Scientist: The target is UPF0235 protein EXR77_17715, from Myxococcia: MTVATGEPGSSWVRGVDGSVHVLIRAQPGAKRSALLGEHGDRLKVAVHAPPVDGKANEELLAWLAQVLQVTKNRLALVHGATARDKVVLVQAPLADVVAKLSALLVSAGQK

The starting binder is a nanobody: EVQLVESGGGLVQAGGFLRLSCELRGSTSDNYVLAWFRQAPGKEREFVAGMSSSPRYAEFVKGRFTISRDNAKSTVYLQMSSLKPEDTAIYFCARFDLLYRGDPIRVNDYWGRGTQVTVSS

Folding the sequences together gives this model.
């Protein structure tokens, strides 16, 4: 198995050929999209969309694009279209993705 | 303009102690996170510790480091103890402004230039 270059210090993110995989546990049906914290090796994300896969997936990608300040066309759902455990490909530097999501984790328990 | 100036790095023996300082200059907002990241040679930058109203630490810290702040001096600290050669890195101070514009939150980041920490065996 090919090991991605650049091992991050966080379990929920890994580098893949100049891009990034973000490992997510989605929770649809929320009143507000938000990072809730960590869930195992994944980020737990509340998603403001009904629990219909297409709508929740669209909202998740939109939320993530806005948090990371990238255009939505730099994101793709590569695993988990019909599952809560999802993998999102992000075309952005690994360090930037880690920094912004780590900052949200710092604030997540504070409300 | 927000500016971050790190200091306090240096060479220290394994098992030793070091305190890093980061002076915050410029305007402040009400909703931000202060954090320390590090980057070892040949590795990606990684989260070490962060603070909003309470601290959060990377798993590898295991109680060895403490983040704190002194609002009167506009300074954030990283107190490092039980240092290991694996802690050798450039340590960066960072500030993240969490800009709430409906749903979701946007994150703007500001970085210092870093301070070198070298831990010899």
């Amino acid at each position: 198995m090919t090991v991605a270059t650049g091992e991050p210090g966080s379990s929920w993110v890994r580098g893949v050929d100049g891009s990034v995989h973000v490992l997510i546990r989605a929770q649809p049906g929320a009143k507000r999209s938000a990072l809730l914290g960590e869930h195992g090796d994944r980020l737990k994300v509340a998603v403001h969309a009904p629990p219909v896969d297409g709508k929740a997936n669209e909202e998740l990608l939109a939320w993530l694009a806005q948090v990371l300040q990238v255009t939505k066309n730099r994101l793709a759902l590569v695993h988990g279209a019909t599952a809560r455990d999802k993998v999102v490909l992000v075309q952005a530097p690994l360090a930037d993705v880690v920094a912004k999501l780590s900052a949200l984790l710092v604030s997540a328990g504070q409300k | 303009e927000v500016q971050l100036v790190e200091s306090g790095g240096g060479l220290v023996q394994a098992g030793g102690f070091l305190r890093l300082s980061c002076e915050l200059r410029g305007s402040t907002s009400d909703n931000y996170v202060l954090a320390w990241f590090r980057q070892a040679p040949g590795k990606e930058r990684e989260f070490v510790a962060g603070m909003s109203s309470s601290p959060r630490y990377a798993e590898f810290v295991k109680g060895r480091f403490t983040i704190s702040r002194d609002n009167a001096k506009s300074t954030v600290y990283l107190q490092m103890s039980s240092l290991k050669p694996e802690d050798t890195a450039i340590y960066f101070c960072a500030r993240f402004d969490l800009l709430y514009r409906g749903d979701p939150i946007r994150v703007n980041d500001y970085w210092g230039r870093g301070t070198q920490v070298t831990v010899s065996s």

How does it sit?

Colleague: Every structure and outcome here is a computed view of the interface, not a laboratory finding. Numbering is sequential along each chain, without an antibody scheme.

The binder lies along the target helix spanning L94 to S107. Its framework residues F37 and W111 cover target A99, E44 meets L94, and F47 rests on S102 and V106. From CDR1, V33 contacts target A103 and V106. In CDR2, S52 and S53 reach target Q110, while R56 lies against L105 and V106 and forms a salt bridge with E38. CDR3 places F96 over target A99 and A103, P104 against W63 and Q66, and V107 against K100 and L104.

Scientist: Suppose I claim that S54L with N108S makes a better binder. Agree or disagree?

Colleague: Disagree; predicted binding is about equal. Binder S54 has no steady partner, whereas L54 leans on target Q110 and hydrogen-bonds to it through the backbone. However, S108 gives up a hydrogen bond to target Q69, and binder Y100 and V107 lose theirs to target R32 and K100. Gains and losses may cancel, and the starting design remains the incumbent.

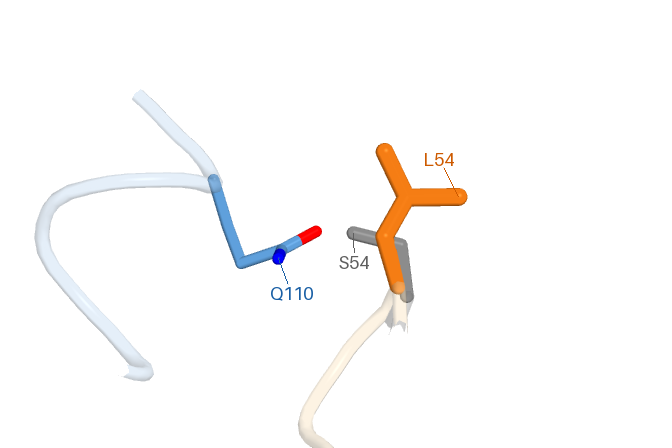
S54L beside target Q110, with the old side chain gray, the new one orange and the target blue. Here and below, any dashes link polar atoms that lie close in one sampled model; the discussion ignores those that don't recur across predictions.

Scientist: What's the verdict on S53R, D103N, R106K and V107I?

Colleague: Favorable: stronger predicted binding, so all four carry forward. Binder I107 keeps valine's partners, target K100 and L104, and its extra carbon may fill that space better. R53 trades a hydrogen bond to target Q110 for glancing contact with Q110 and K111. N103 sheds a negative charge but stays peripheral, and K106 just reaches target Q69. With hydrogen bonds to target K100 and R32 also gone, the contacts don't readily explain the gain.

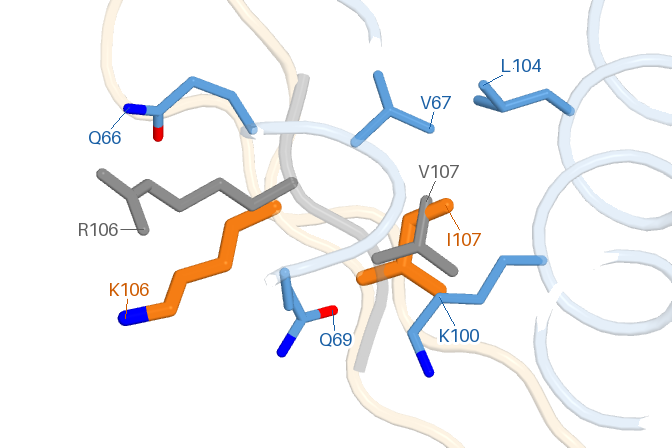
V107I and R106K with target Q69, K100 and L104.

Scientist: Is binding better after N31W and G50I, or not?

Colleague: Not. It's predicted to be far worse. Binder N31 and G50 only graze target S107 and V106. W31 now presses on target S107 and Q110, and I50 on S102, but the pose shifts, separating binder E44 from target L94 and binder F47 from target S102. The added bulk may displace the framework.

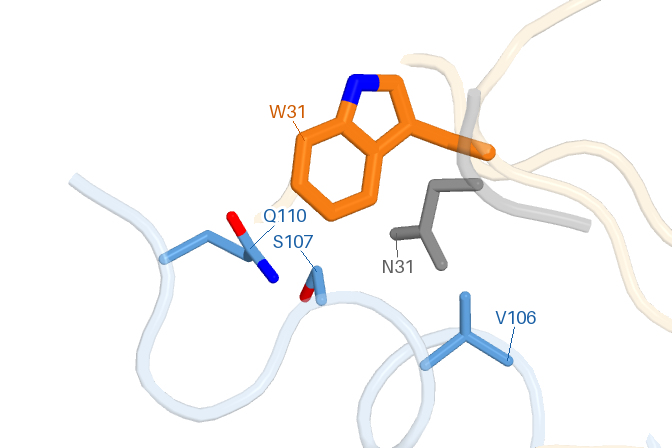
N31W with target V106, S107 and Q110, the old binder overlaid on the new pose.

Scientist: Claim: the variant with F96Y, L98H, Y100W and N108V beats the incumbent. Agree?

Colleague: Disagree; it's computed to bind much worse and has no reliable placement. Of these CDR3 residues, only F96 has firm contacts in the incumbent, on target A99 and A103. Alanine side chains offer a tyrosine hydroxyl no partner, which could matter, though four simultaneous substitutions leave the cause open.

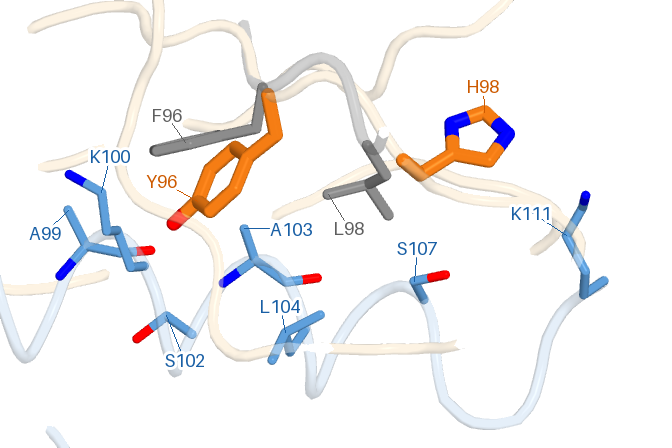
L98H and F96Y overlaid on the incumbent's pose, near target A99, A103 and S107.

Scientist: What's the binding verdict on N31D with G50I?

Colleague: Unfavorable: far weaker predicted binding, with no trustworthy pose. Binder I50 has now fared badly alongside two very different residues at position 31. I suspect that glycine, lying close to target V106, leaves room the helix needs.

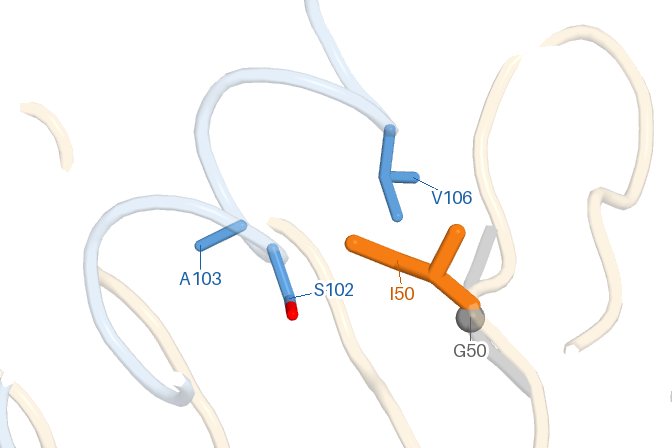
G50I overlaid on the incumbent's pose, near target S102, A103 and V106.

Scientist: Does binding improve with F96I and N103E?

Colleague: No, it's expected to be much worse. Binder I96 still contacts target A99 and A103, but a branched side chain may cover them less well than a flat ring. E103 loses asparagine's faint contacts with target R32, S33 and W63. A new salt bridge from binder D109 to target K100 doesn't rescue the variant.

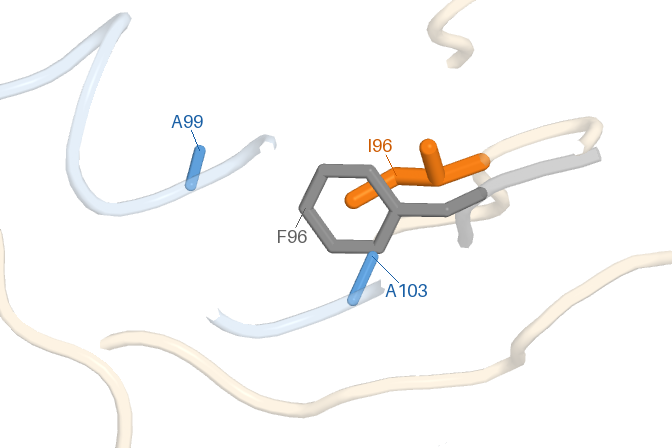
F96I with target A99 and A103.

Scientist: Claim: G50R with I107S gives a better binder. Agree or disagree?

Colleague: Disagree; modelled binding is far worse, and the pose is uncertain. Arginine puts a long, charged chain where binder G50 skims target V106, while serine removes the hydrophobic bulk that I107 sets against target K100 and L104. Either could be responsible.

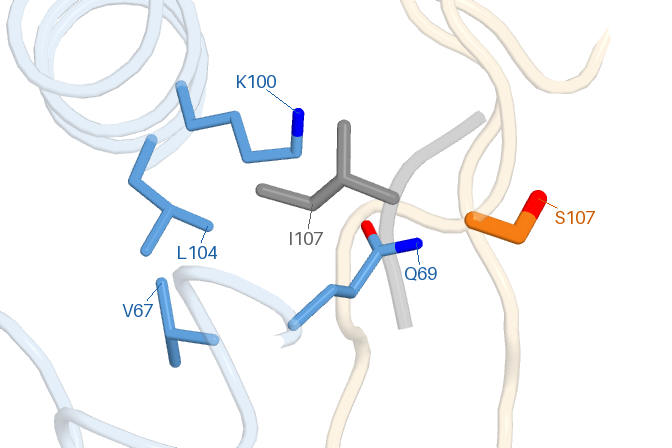
I107S overlaid on the incumbent's pose, near target V67, Q69, K100 and L104.

Scientist: And the verdict on R53G, S54R, F96M and N103I?

Colleague: Unfavorable: a large drop in predicted binding. G53 loses the light touch on target Q110 and K111, and R54 replaces serine's hydrogen bond to Q110 with packing. Binder I103 stays marginal. M96 still reaches target A99 and A103, so simply touching those alanines may be insufficient, although the CDR2 changes could also contribute.

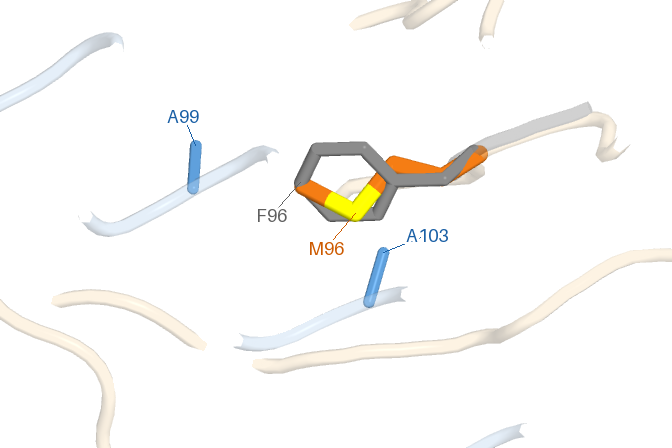
F96M with target A99 and A103.

Scientist: Is binding better after V33Y and F96Y, or not?

Colleague: Not. The prediction is far worse, without a dependable pose. In the incumbent, V33 fits against target A103, V106 and S107, and binder F96 shares A103. Enlarging both side chains probably crowds this closely fitted patch.

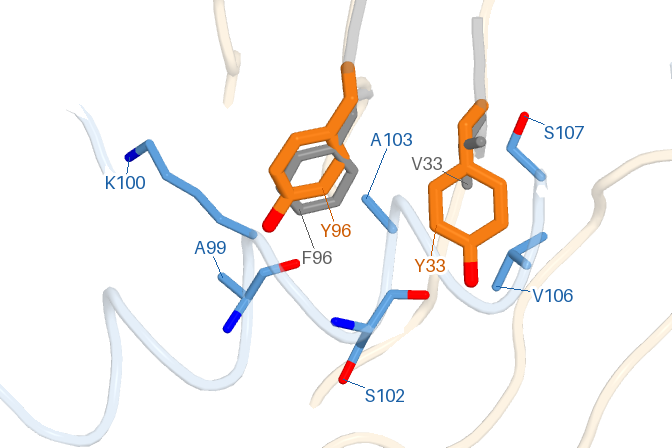
V33Y and F96Y overlaid on the incumbent's pose, near target A99, A103 and V106.

Scientist: Say I claim that S54D, R56S, P104R and D109N improve on the incumbent. Do you agree?

Colleague: I disagree; predicted binding is much weaker, and the nanobody sits differently. Its S56 hydrogen-bonds to target D96, and N109 makes a backbone bond with target E7. R104 pairs with target D41 but approaches the like-charged R14. These contacts seem poor replacements for binder R56's hold on target E38, L105 and V106, and binder S54's bond to target Q110.

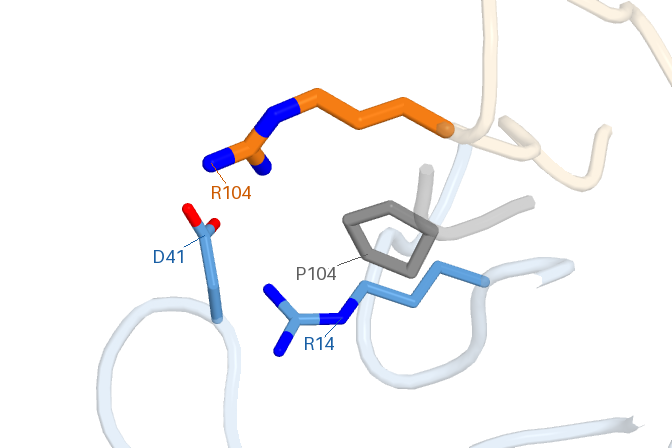
P104R with target R14 and D41, the old binder overlaid on the new pose.

Scientist: What's the verdict on S52N, R56T, P104R and D109G?

Colleague: Unfavorable: far weaker computed binding, again in a different pose. Binder position 52 leaves target V106 and Q110 for A95, while T56, R104 and G109 find target D96, D41 and E7. Both repositioned variants replace binder R56, P104 and D109, so they can't tell us which substitution drives the move.

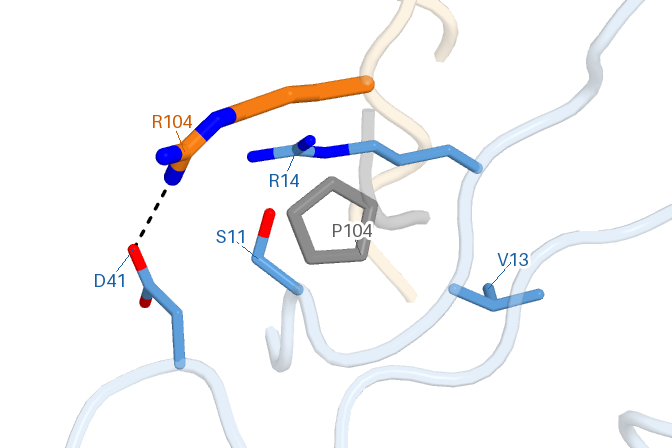
P104R with target S11, V13, R14 and D41, the old binder overlaid on the new pose.

Scientist: Is binding any better with V33T, R56P, I107T and N108T?

Colleague: No, it's predicted to be much worse, and no convincing pose emerges. Threonine adds polarity where binder V33 meets target A103 and V106, and where binder I107 meets target L104. Proline cannot keep the salt bridge to target E38 and constrains the backbone. Several supports plausibly fail together.

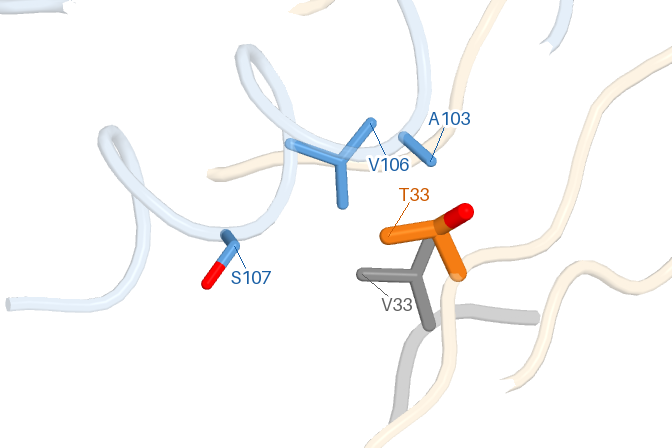
V33T with target A103, V106 and S107.

Scientist: Claim: the G50D and S52Y variant is a better binder. Agree or disagree?

Colleague: Disagree; expected binding is far worse, with the placement unresolved. Both original residues brush target V106, and burying aspartate's charge beside that valine would probably be costly. The tyrosine's effect can't be separated here.

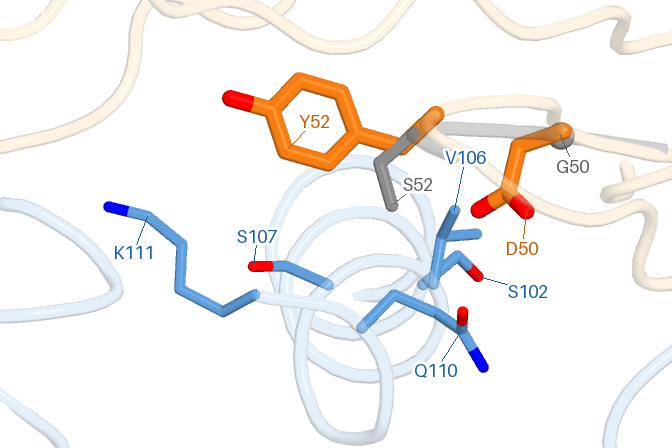
S52Y and G50D overlaid on the incumbent's pose, near target S102, V106 and Q110.

Scientist: What's the binding verdict on S52Y with S54L?

Colleague: Favorable: stronger predicted binding, making this the incumbent. Where serine hardly reaches the target, Y52 spreads across its V106, S107 and Q110. L54 rests on target Q110 and hydrogen-bonds to it through the backbone. Binder R53 also settles against target K111, and R56 bonds to the backbone of target L105, although binder V33 loses target S107.

Broader coverage of the helix end probably helps. Since S54L brings no net gain alongside N108S, tyrosine or the pairing may be what matters. It also makes G50D the likelier culprit in the previous variant.

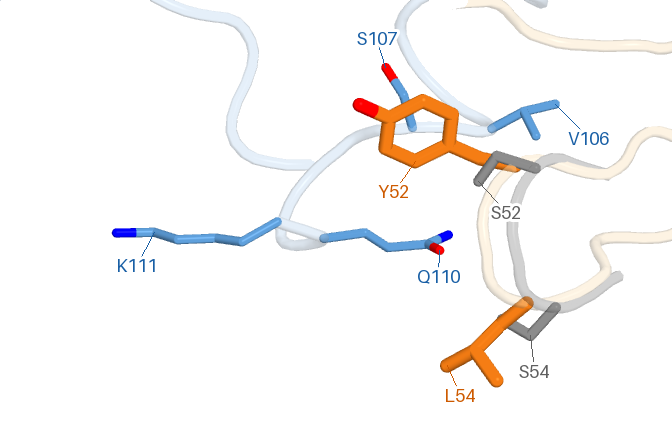
S52Y and S54L with target V106, S107, Q110 and K111.

Scientist: Is binding better after R56K and I107Q, or not?

Colleague: Not. It's modelled as worse. K56 retains the salt bridge to target E38 and the packing on L105 and V106, but loses arginine's hydrogen bond to the L105 backbone. Q107 keeps a backbone bond to target Q69, yet lacks isoleucine's packing on K100 and L104. Either loss could explain the decline.

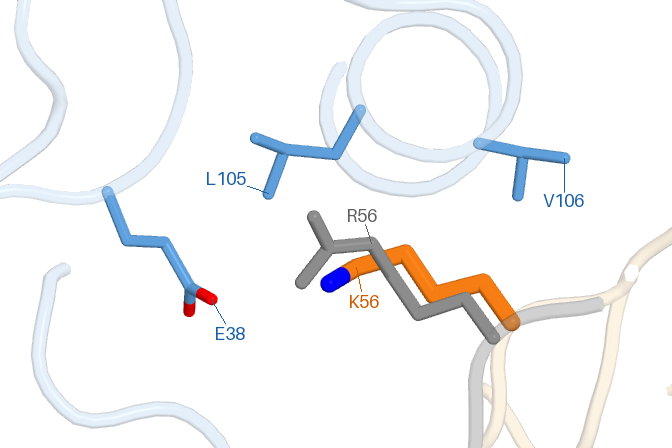
R56K with target E38, L105 and V106.

Scientist: Claim: P104R with I105V beats the incumbent. Agree or disagree?

Colleague: Agree, it's predicted to bind better, and both carry forward. R104 preserves proline's contact with target Q66 and adds a salt bridge to E59. V105 still lies against target L104 and gains a backbone hydrogen bond to Q66. Charge pairing and a less constrained loop may both help. P104R is evidently compatible with this site in a design that retains binder R56 and D109.

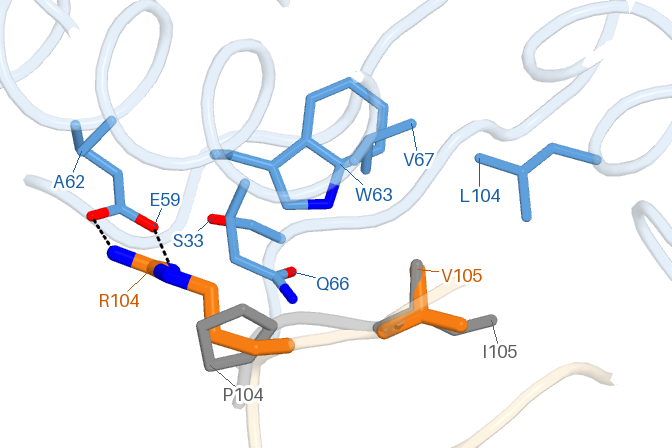
P104R and I105V with target E59, Q66 and L104.

Scientist: What's the verdict on M51R, Y52S, R53Q and R56I?

Colleague: Unfavorable: much weaker predicted binding, with no credible pose. In the incumbent, M51 only skims target V106, but Y52 covers target S107 and Q110, R53 hydrogen-bonds to Q110 and K111, and R56 holds L105 and V106. Replacing them together probably dismantles CDR2's grip.

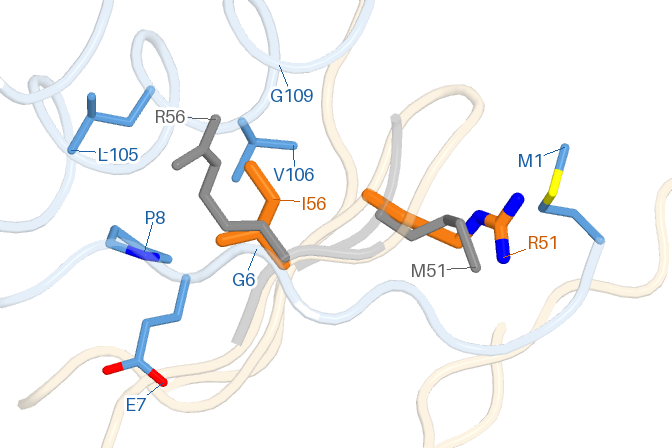
R56I and M51R with target E7, P8, L105 and V106.

Scientist: Which design comes out best overall?

Colleague: The one carrying S52Y, S53R, S54L, D103N, P104R, I105V, R106K and V107I: EVQLVESGGGLVQAGGFLRLSCELRGSTSDNYVLAWFRQAPGKEREFVAGMYRLPRYAEFVKGRFTISRDNAKSTVYLQMSSLKPEDTAIYFCARFDLLYRGNRVKINDYWGRGTQVTVSS

Its predicted binding is far better than the starting design's, and its interface is modelled with confidence.

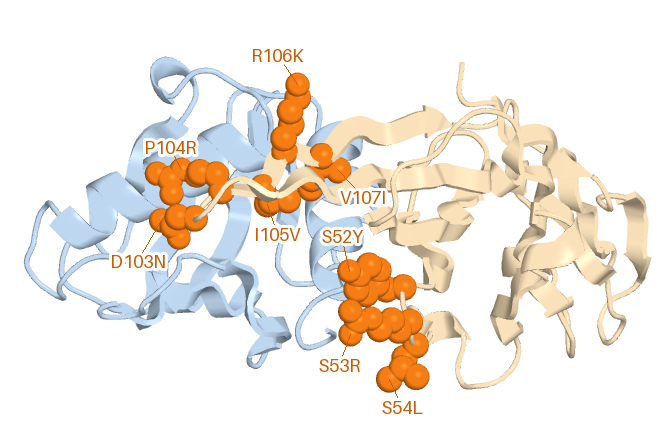
The final complex, with the target pale blue, the binder pale orange and side chains that differ from the start as orange spheres.

Scientist: So what does this target want from a binder?

Colleague: The predictions favor a close, nonpolar fit along the target helix at A99, A103 and V106. That means phenylalanine at binder position 96, compact V33 and glycine at 50, flanked by the framework aromatics F37, F47 and W111.

At the helix end, they favor larger CDR2 side chains, Y52, R53 and L54, around target Q110 and K111. Binder R56 supplies packing and a bond to the target L105 backbone; its E38 salt bridge is absent from the best design. In CDR3, they favor hydrophobic V105 and I107 against target L104, with R104 and D109 complementing the charges of target E59 and K100.

They disfavor bulk or charge at binder position 50, replacing F96 or R56, and polar side chains at 33 or 107. Because the substitutions always come in groups, each single-position preference remains an inference.